The binder lies against one face of the ACT domain-containing protein, a bacterial protein: a row of neighboring strands and the loops that border them. Structures and binding outcomes here all come from a structure prediction model; no assay has measured any of them.

Target sequence: MTIDHTAPHWLVTVTGADKPGIIAAIATVLAENEVDVEDVSMTRLSGNFAMILLARGGNEAALRRHLIATAGQLEMKIHLESASSDVSSAEPNAFISAAGPNRVGIVAGISRALADHDVNIIEMSTRLLERTRVPVYLVQIECRLEGEWSQVADALASVAEKLGIDLRFEPMQSSDL

Starting binder sequence: RRRRRRRRRRRLLREFVILFYELKYNDDPDDDDIDDLYRIYDRADPSDREYFLSWYDRYRRRR

Predicted structure:
Amino acid sequence: MTIDHTAPHWLVTVTGADKPGIIAAIATVLAENEVDVEDVSMTRLSGNFAMILLARGGNEAALRRHLIATAGQLEMKIHLESASSDVSSAEPNAFISAAGPNRVGIVAGISRALADHDVNIIEMSTRLLERTRVPVYLVQIECRLEGEWSQVADALASVAEKLGIDLRFEPMQSSDL
Amino acid sequence: RRRRRRRRRRRLLREFVILFYELKYNDDPDDDDIDDLYRIYDRADPSDREYFLSWYDRYRRRR
Repeated sequence: MTIDHTAPHWLVTVTGADKPGIIAAIATVLAENEVDVEDVSMTRLSGNFAMILLARGGNEAALRRHLIATAGQLEMKIHLESASSDVSSAEPNAFISAAGPNRVGIVAGISRALADHDVNIIEMSTRLLERTRVPVYLVQIECRLEGEWSQVADALASVAEKLGIDLRFEPMQSSDL
Repeated sequence: RRRRRRRRRRRLLREFVILFYELKYNDDPDDDDIDDLYRIYDRADPSDREYFLSWYDRYRRRR
């Protein structure tokens, strides 16, 4: 397969009720439109499906028309947008964990502190720990800092003190390249 | 590959942190929980082991 670096790039998003055959239907439409899938991120939360993919190639009008038809057949929302080819995902270099018996304000406080220092969250997950003496909410965050480590650490420590939560902020430096 | 090793490390760290907090907030952890923590430690690359050990040492001192 010859990679055409001048071909159009797309962001395709798919959301709706989870059911068998979603990926097969989308992949078939993309293949029939000669679209190359470069990257995919997909998740399921209970009975909900969400997928985002980056793709290259194809004819916009035909691809859009076929995706609209497929969205109707699947009873899902499918969106096609032009994507920039000049943005790559930054690798995380920092990990944050926060745990406490009260979920209220944990994500908001941490995300506010990070945003105040222009730190973007790359990935976040939450989990209710029930094998503990009381239920505990755990939030795990991966982000990338370009500096200001002590200032970010101080801001996160203030959040932890205010909320009465157990918080760790650790580098994820890949010194083992 | 570098990317594959980083993804494995991130997965192991998330798993370790879950178990770490389950142990920290449990008054009477069973041997299986402790063994699971050591199993993740044993699967990690040497540089990651030092990092995981720092979590475990803090857990032991704070208990």

That face is mixed in character. The target's F95, A99, L129, V136 and L138 form a greasy center. Around it sit positive residues (R127, R131, R133, R168) and negative ones (E91, E142, D166, E170). In the starting model, the binder's long first helix crossed the center, with V17, I18 and Y21 on L138 and Y25 on V136. The loop after it reached R131 and R133, and the last helix sat by R168 and E170.

### Step 1: R6H + I18F

This pair of substitutions was predicted to leave binding about unchanged, so the starting design remained the current lead. On the first helix, R6 had paired its charge with the target's E91; H6 kept a hydrogen bond there. F18 still packed on R127 and L138 and added L129. Elsewhere, the binder's E22 lost its salt bridge with R131. Small gains and losses may have canceled.

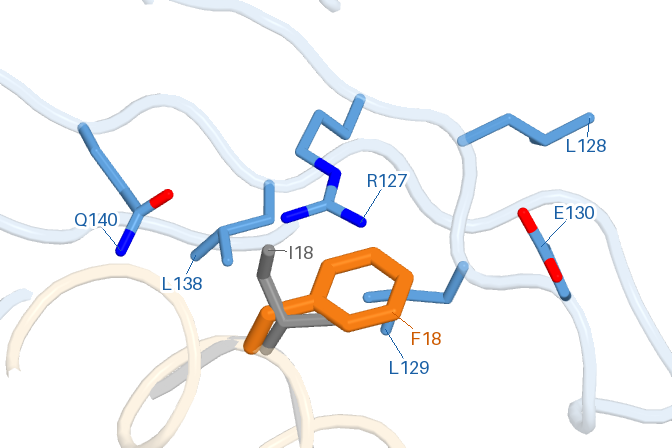
I18F, with the old side chain in gray, the new one in orange and the target's R127, L129 and L138 in blue. Here and below, any dashes link polar atoms that lie close in one sampled model; only those that persist from model to model count as bonds in the text.

### Step 2: Y25E + Y51N

A loss was predicted, and neither substitution was kept. Y25, near the end of the first helix, had packed on the target's T132 and V136 and bonded with R133 through its backbone. Y51, in a loop, had rested on E170. The variant's placement was too uncertain to read new contacts. A charged E25 probably replaced the aromatic packing poorly, though the share due to Y51N is unknown.

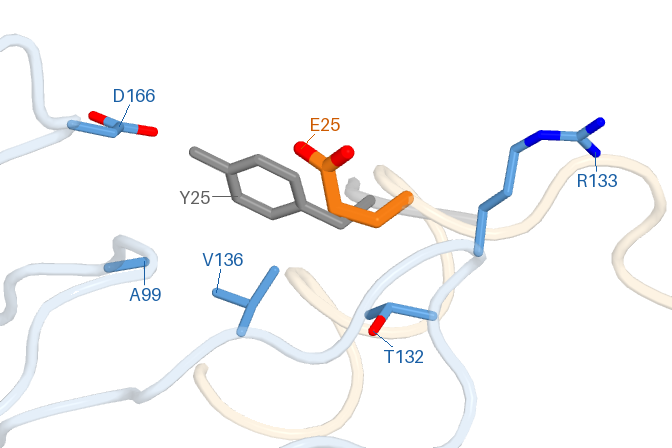
Y25E beside the target's T132, R133 and V136.

### Step 3: R5Y + F20P

Together these were predicted to diminish binding, and the lead did not change. R5, early in the first helix, had packed on the target's L177, while F20, in the middle of that helix, had no lasting contact. The new pose was unreliable. Proline fits poorly inside a helix, so F20P may have disturbed its neighbors, but the two effects were not separated.

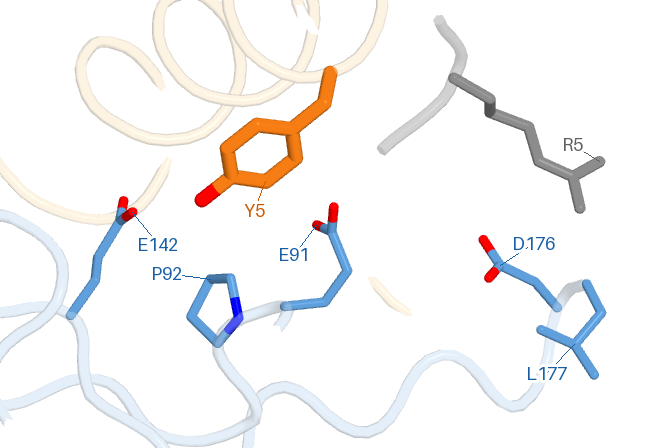
R5Y laid onto the earlier pose, near the target's E91, P92 and L177.

### Step 4: L13V + R58Q + R62N

The computed effect was close to nil, and the lead stood. V13 packed on the target's F95 just as L13 had. In the last helix, R58 had bridged to E170 while sitting near the like-charged R168; Q58 instead formed a hydrogen bond with R168. Position 62 touched nothing either way. Easing the repulsion may have offset the lost salt bridge.

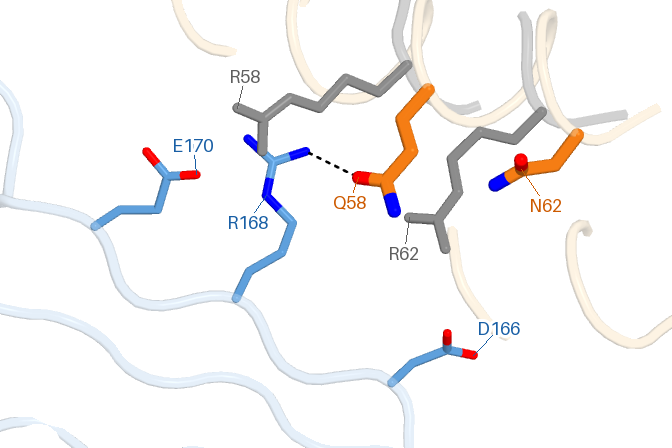
R58Q and R62N near the target's D166, R168 and E170.

### Step 5: Y25E + N26I + R58F

This trio was computed to be unfavorable and was dropped. It removed Y25's packing on the target's T132 and V136, the hydrogen bond from N26's side chain to the backbone of R131, and R58's salt bridge with E170. No trustworthy placement showed what replaced them. As in step 2, a charged residue at 25 was probably a poor stand-in for tyrosine, but three changes came at once.

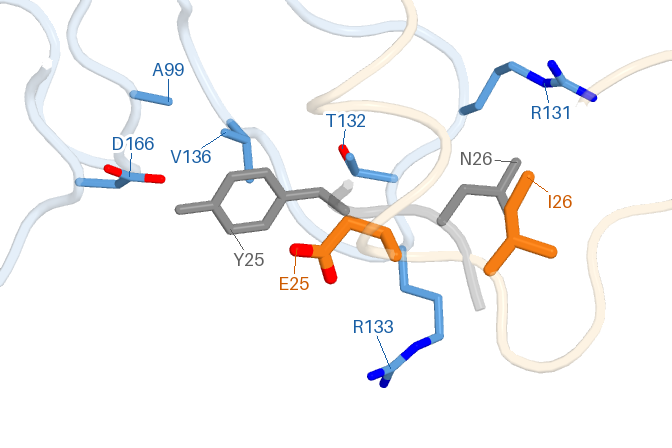
Y25E and N26I near the target's R131, T132, R133 and V136.

### Step 6: D27R

This single substitution was predicted to weaken binding, so D27 stayed. In the loop after the first helix, D27 had packed on the target's R133 and formed a salt bridge with it. The variant's pose could not be trusted, but the likely reason is simple: arginine sets positive charge against positive charge.

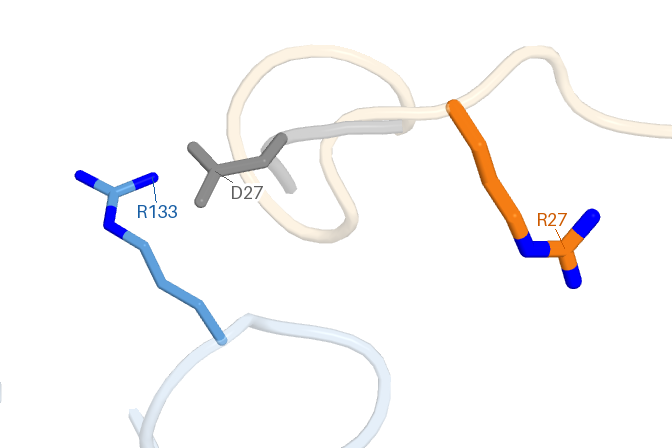
D27R laid onto the earlier pose, facing the target's R133.

### Step 7: R2E + R5F + V17K

The prediction was a loss, and the lead was unchanged. R2 had made no steady contact, and R5 had packed on the target's L177. V17, in the middle of the first helix, had packed on F95, L138 and Q140. The new contacts could not be resolved. Lysine's charge probably suited that greasy patch badly, although the other two changes may have contributed.

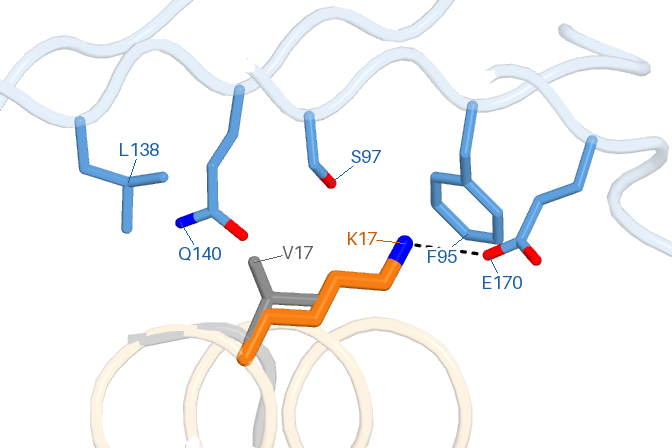
V17K at the target's F95, L138 and Q140.

### Step 8: Y51D + W55Y

Binding was predicted to improve, and both substitutions were carried forward. Y51 had packed on the target's E170; D51 packed on M172 and its side chain bonded to the backbone of Q173. In the last helix, W55 had packed on R168; Y55 kept that contact and added a hydrogen bond to S97. The new polar groups probably helped by finding partners, but the pair was not split.

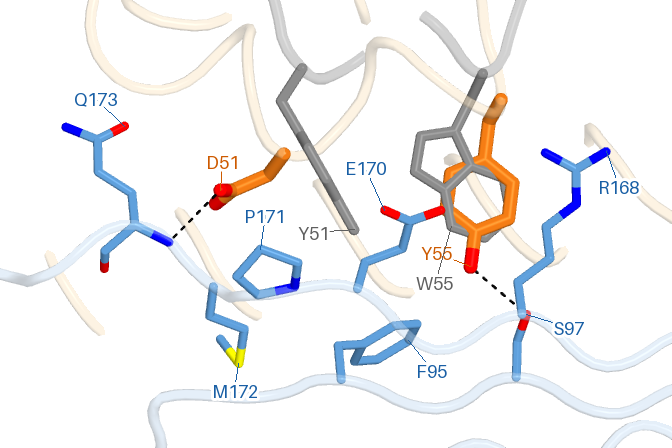
Y51D and W55Y among the target's S97, R168, M172 and Q173.

### Step 9: I18E + F20Y + E22I

A further gain was predicted, and all three joined the current lead. On the first helix, E18 still packed on the target's L138, now touched L129 too, and formed a salt bridge with R127. Y20 exchanged F20's packing on R168 for a hydrogen bond. I22 gave up E22's salt bridge with R131 but stayed on L129. The opposite charges of E18 and R127 offer a plausible reason, not an isolated one.

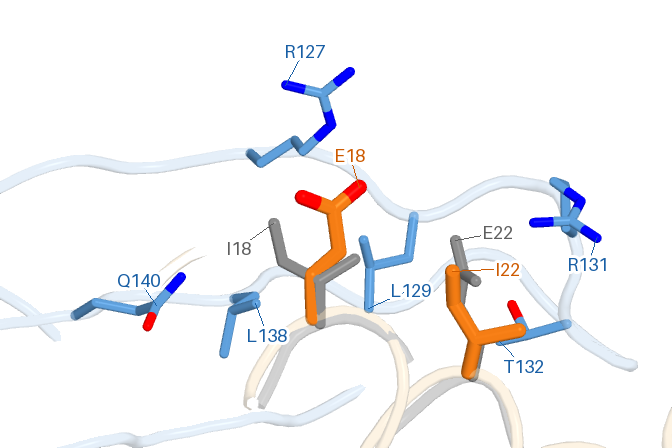
I18E and E22I against the target's R127, L129, R131 and L138.

### Step 10: E18F + D30P + Y55F

This combination was computed to be strongly unfavorable, and the lead held. E18 had bridged to the target's R127, D30 had only grazed R131, and Y55 had packed on F95, S97, R168 and E170 while bonding to S97. The variant's contacts were not modeled reliably. Phenylalanine can supply neither the charge at 18 nor the hydrogen bond at 55, which probably mattered.

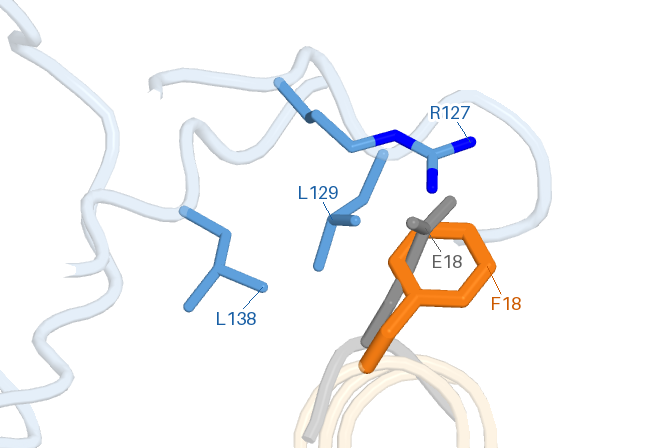
E18F by the target's R127, L129 and L138.

### Step 11: D27M + Y55R

A large loss was predicted, and both were rejected. M27 still packed on the target's R133 but had no charge to pair with it. R55 formed a salt bridge with E170, yet gave up Y55's packing on F95, S97 and R168 and its bond to S97. The binder's D51 also lost its hydrogen bond to the backbone of Q173. One new ionic contact probably did not repay all this.

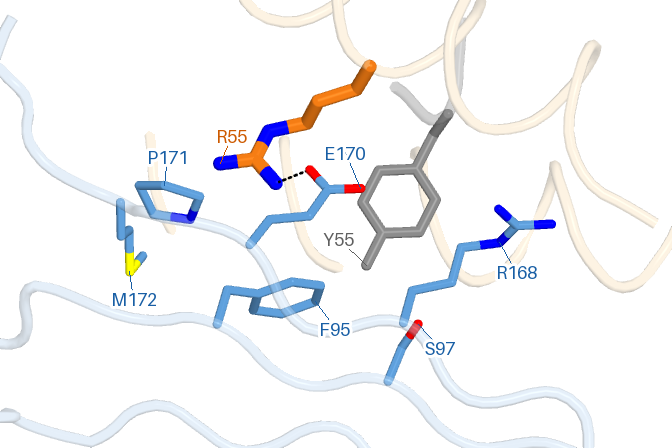
Y55R near the target's F95, S97, R168 and E170.

### Step 12: R9Y + R10Y + E50Q

Predicted binding fell, and the lead was retained. Early in the first helix, R9's side chain had bonded to the backbone of the target's Q173; Y9 packed on M172 instead. Y10 touched P92, E142 and M172 but lost R10's salt bridge with E142. Q50 lost E50's packing on Q173. Swapping positive charge for aromatic rings beside an acidic residue may have cost more than the added packing returned.

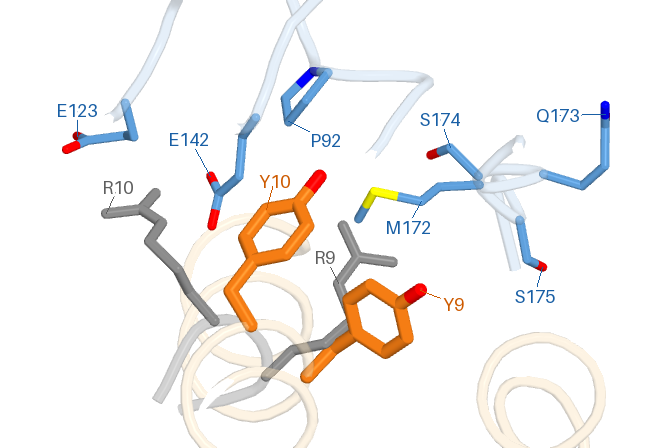
R9Y and R10Y near the target's P92, E142, M172 and Q173.

### Step 13: R10L + Y25A + D51G

These substitutions were computed to be unfavorable, and none was kept. L10 packed on the target's E142 and M172 without a salt bridge. A25 kept only T132, losing V136 and the paired backbone bonds with R133. G51 lost both M172 and the bond to Q173's backbone. The binder's R14 picked up a salt bridge with E142, but shedding side-chain size and polarity at three sites probably outweighed it.

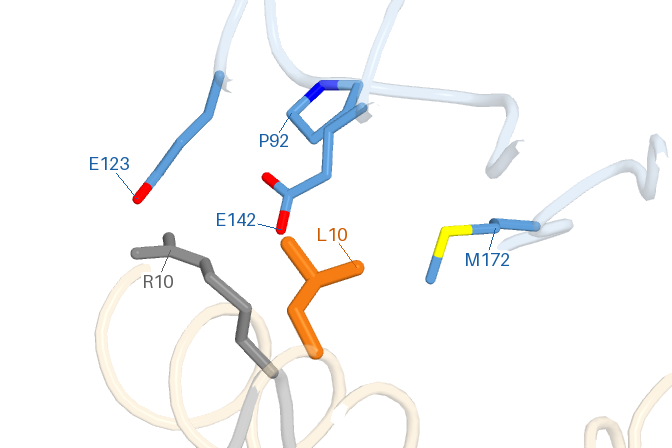
R10L near the target's P92, E142 and M172.

### Step 14: N26S

Alone, this substitution was predicted to be nearly neutral, and N26 stayed in the lead. N26's side chain had bonded to the backbone of the target's R131. S26 made only faint contact with R131, T132 and R133, while the binder's I22 gained packing on R131. That one hydrogen bond probably contributes little by itself.

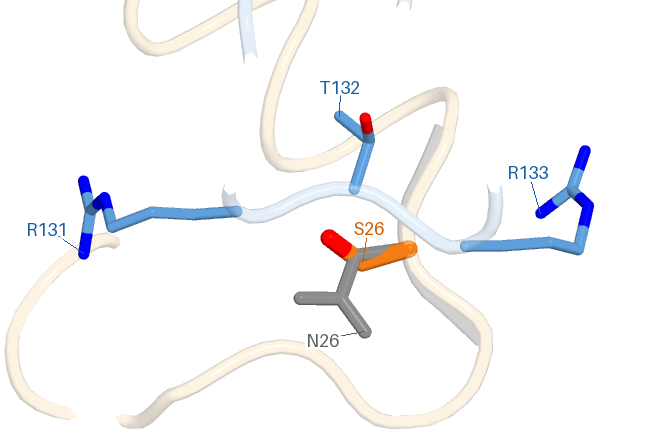
N26S by the target's R131, T132 and R133.

### Step 15: R58D

This lone substitution was predicted to boost binding by a large margin, and it was carried forward. In the last helix, R58 had sat near the target's R168, like charge facing like. D58 touched R168 only lightly, and the binder's L13 gained packing on M172. Removing the repulsion is the likeliest reason, though such modest contact changes do not fully account for so large a gain.

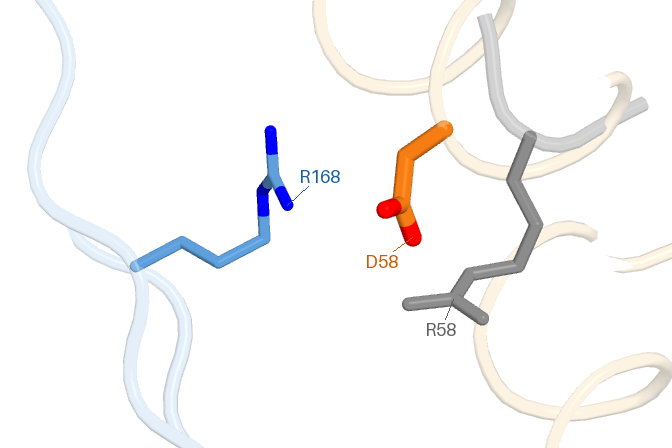
R58D facing the target's R168.

### Step 16: V17I + E50D + D58E

The model predicted a large loss, leaving the lead intact. Little in the altered residues foretold it: I17 kept F95 of the target and added Q140, and E58 formed a full salt bridge with R168. D50 had a weaker hold on Q173 than E50, and the binder's R6, R9 and L13 each lost a contact. These changes do not clearly explain the size of the drop.

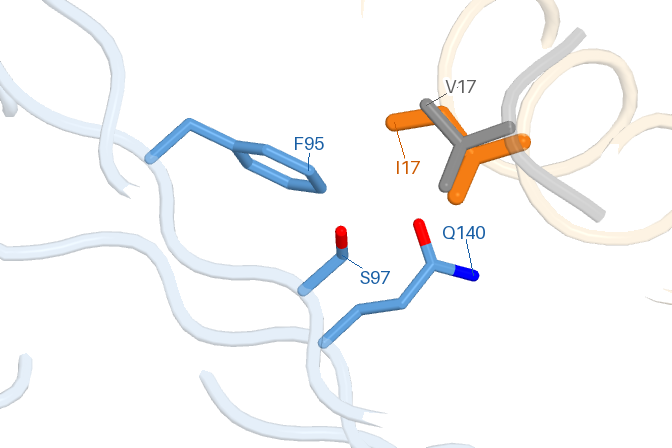
V17I near the target's F95 and Q140.

### Step 17: R10K + Y55H

This pair was predicted to diminish binding greatly, and neither was adopted. K10 stayed positive but moved its salt bridge from the target's E142 to E123. H55 kept packing on E170 and formed a backbone bond to R168, but lost Y55's contacts with F95 and S97. The binder's R6 and R9 also lost packing. Losing tyrosine's broad contact may be the main cause, but the pair was not separated.

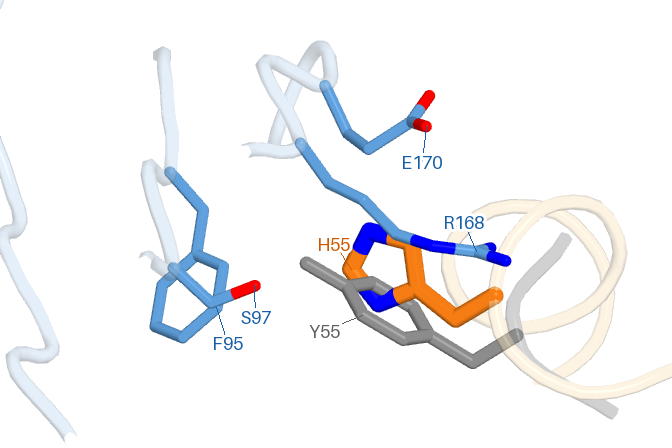
Y55H among the target's F95, S97, R168 and E170.

### The overall best

The best design was the one reached at step 15, carrying I18E, F20Y, E22I, Y51D, W55Y and R58D. It was predicted to bind far better than the start.

Final binder sequence: RRRRRRRRRRRLLREFVELYYILKYNDDPDDDDIDDLYRIYDRADPSDREDFLSYYDDYRRRR

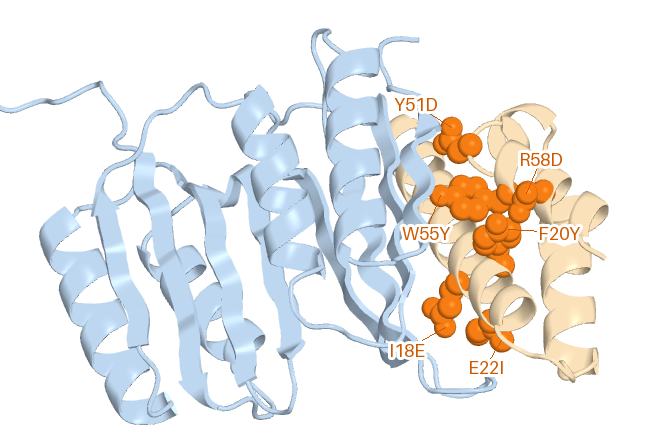
The whole final complex, with the target in pale blue, the binder in pale orange and the side chains that differ from the start as orange spheres.

### What this target wants from a binder

The predictions favor a first helix that matches the mixed surface. Its middle should stay greasy at 17, where valine faces the target's F95; lysine there came with a loss. Position 18 appears to suit glutamate, which can pair with R127 and still lie along L129 and L138. Position 25 favors tyrosine against T132 and V136: glutamate and alanine both accompanied losses, always with other changes.

Charge needs matching at the edges. D27 should stay acidic opposite R133, as the lone change to arginine showed. Arginine at 10 suits E142, though its replacements were never tested alone. At 58, aspartate is clearly preferred to arginine near R168, yet glutamate came with a large loss in a mixed step, so a visible salt bridge is no guarantee.

In the last helix, tyrosine at 55 looks valuable because it combines aromatic packing with a hydrogen bond to S97; phenylalanine, arginine and histidine all appeared in strongly unfavorable combinations. Aspartate at 51 fits the backbone of Q173. Position 26 is more forgiving, since serine cost little. The things to avoid are like charges facing each other, charge pressed into the greasy center, and proline within the first helix, although that last caution rests on one combined step.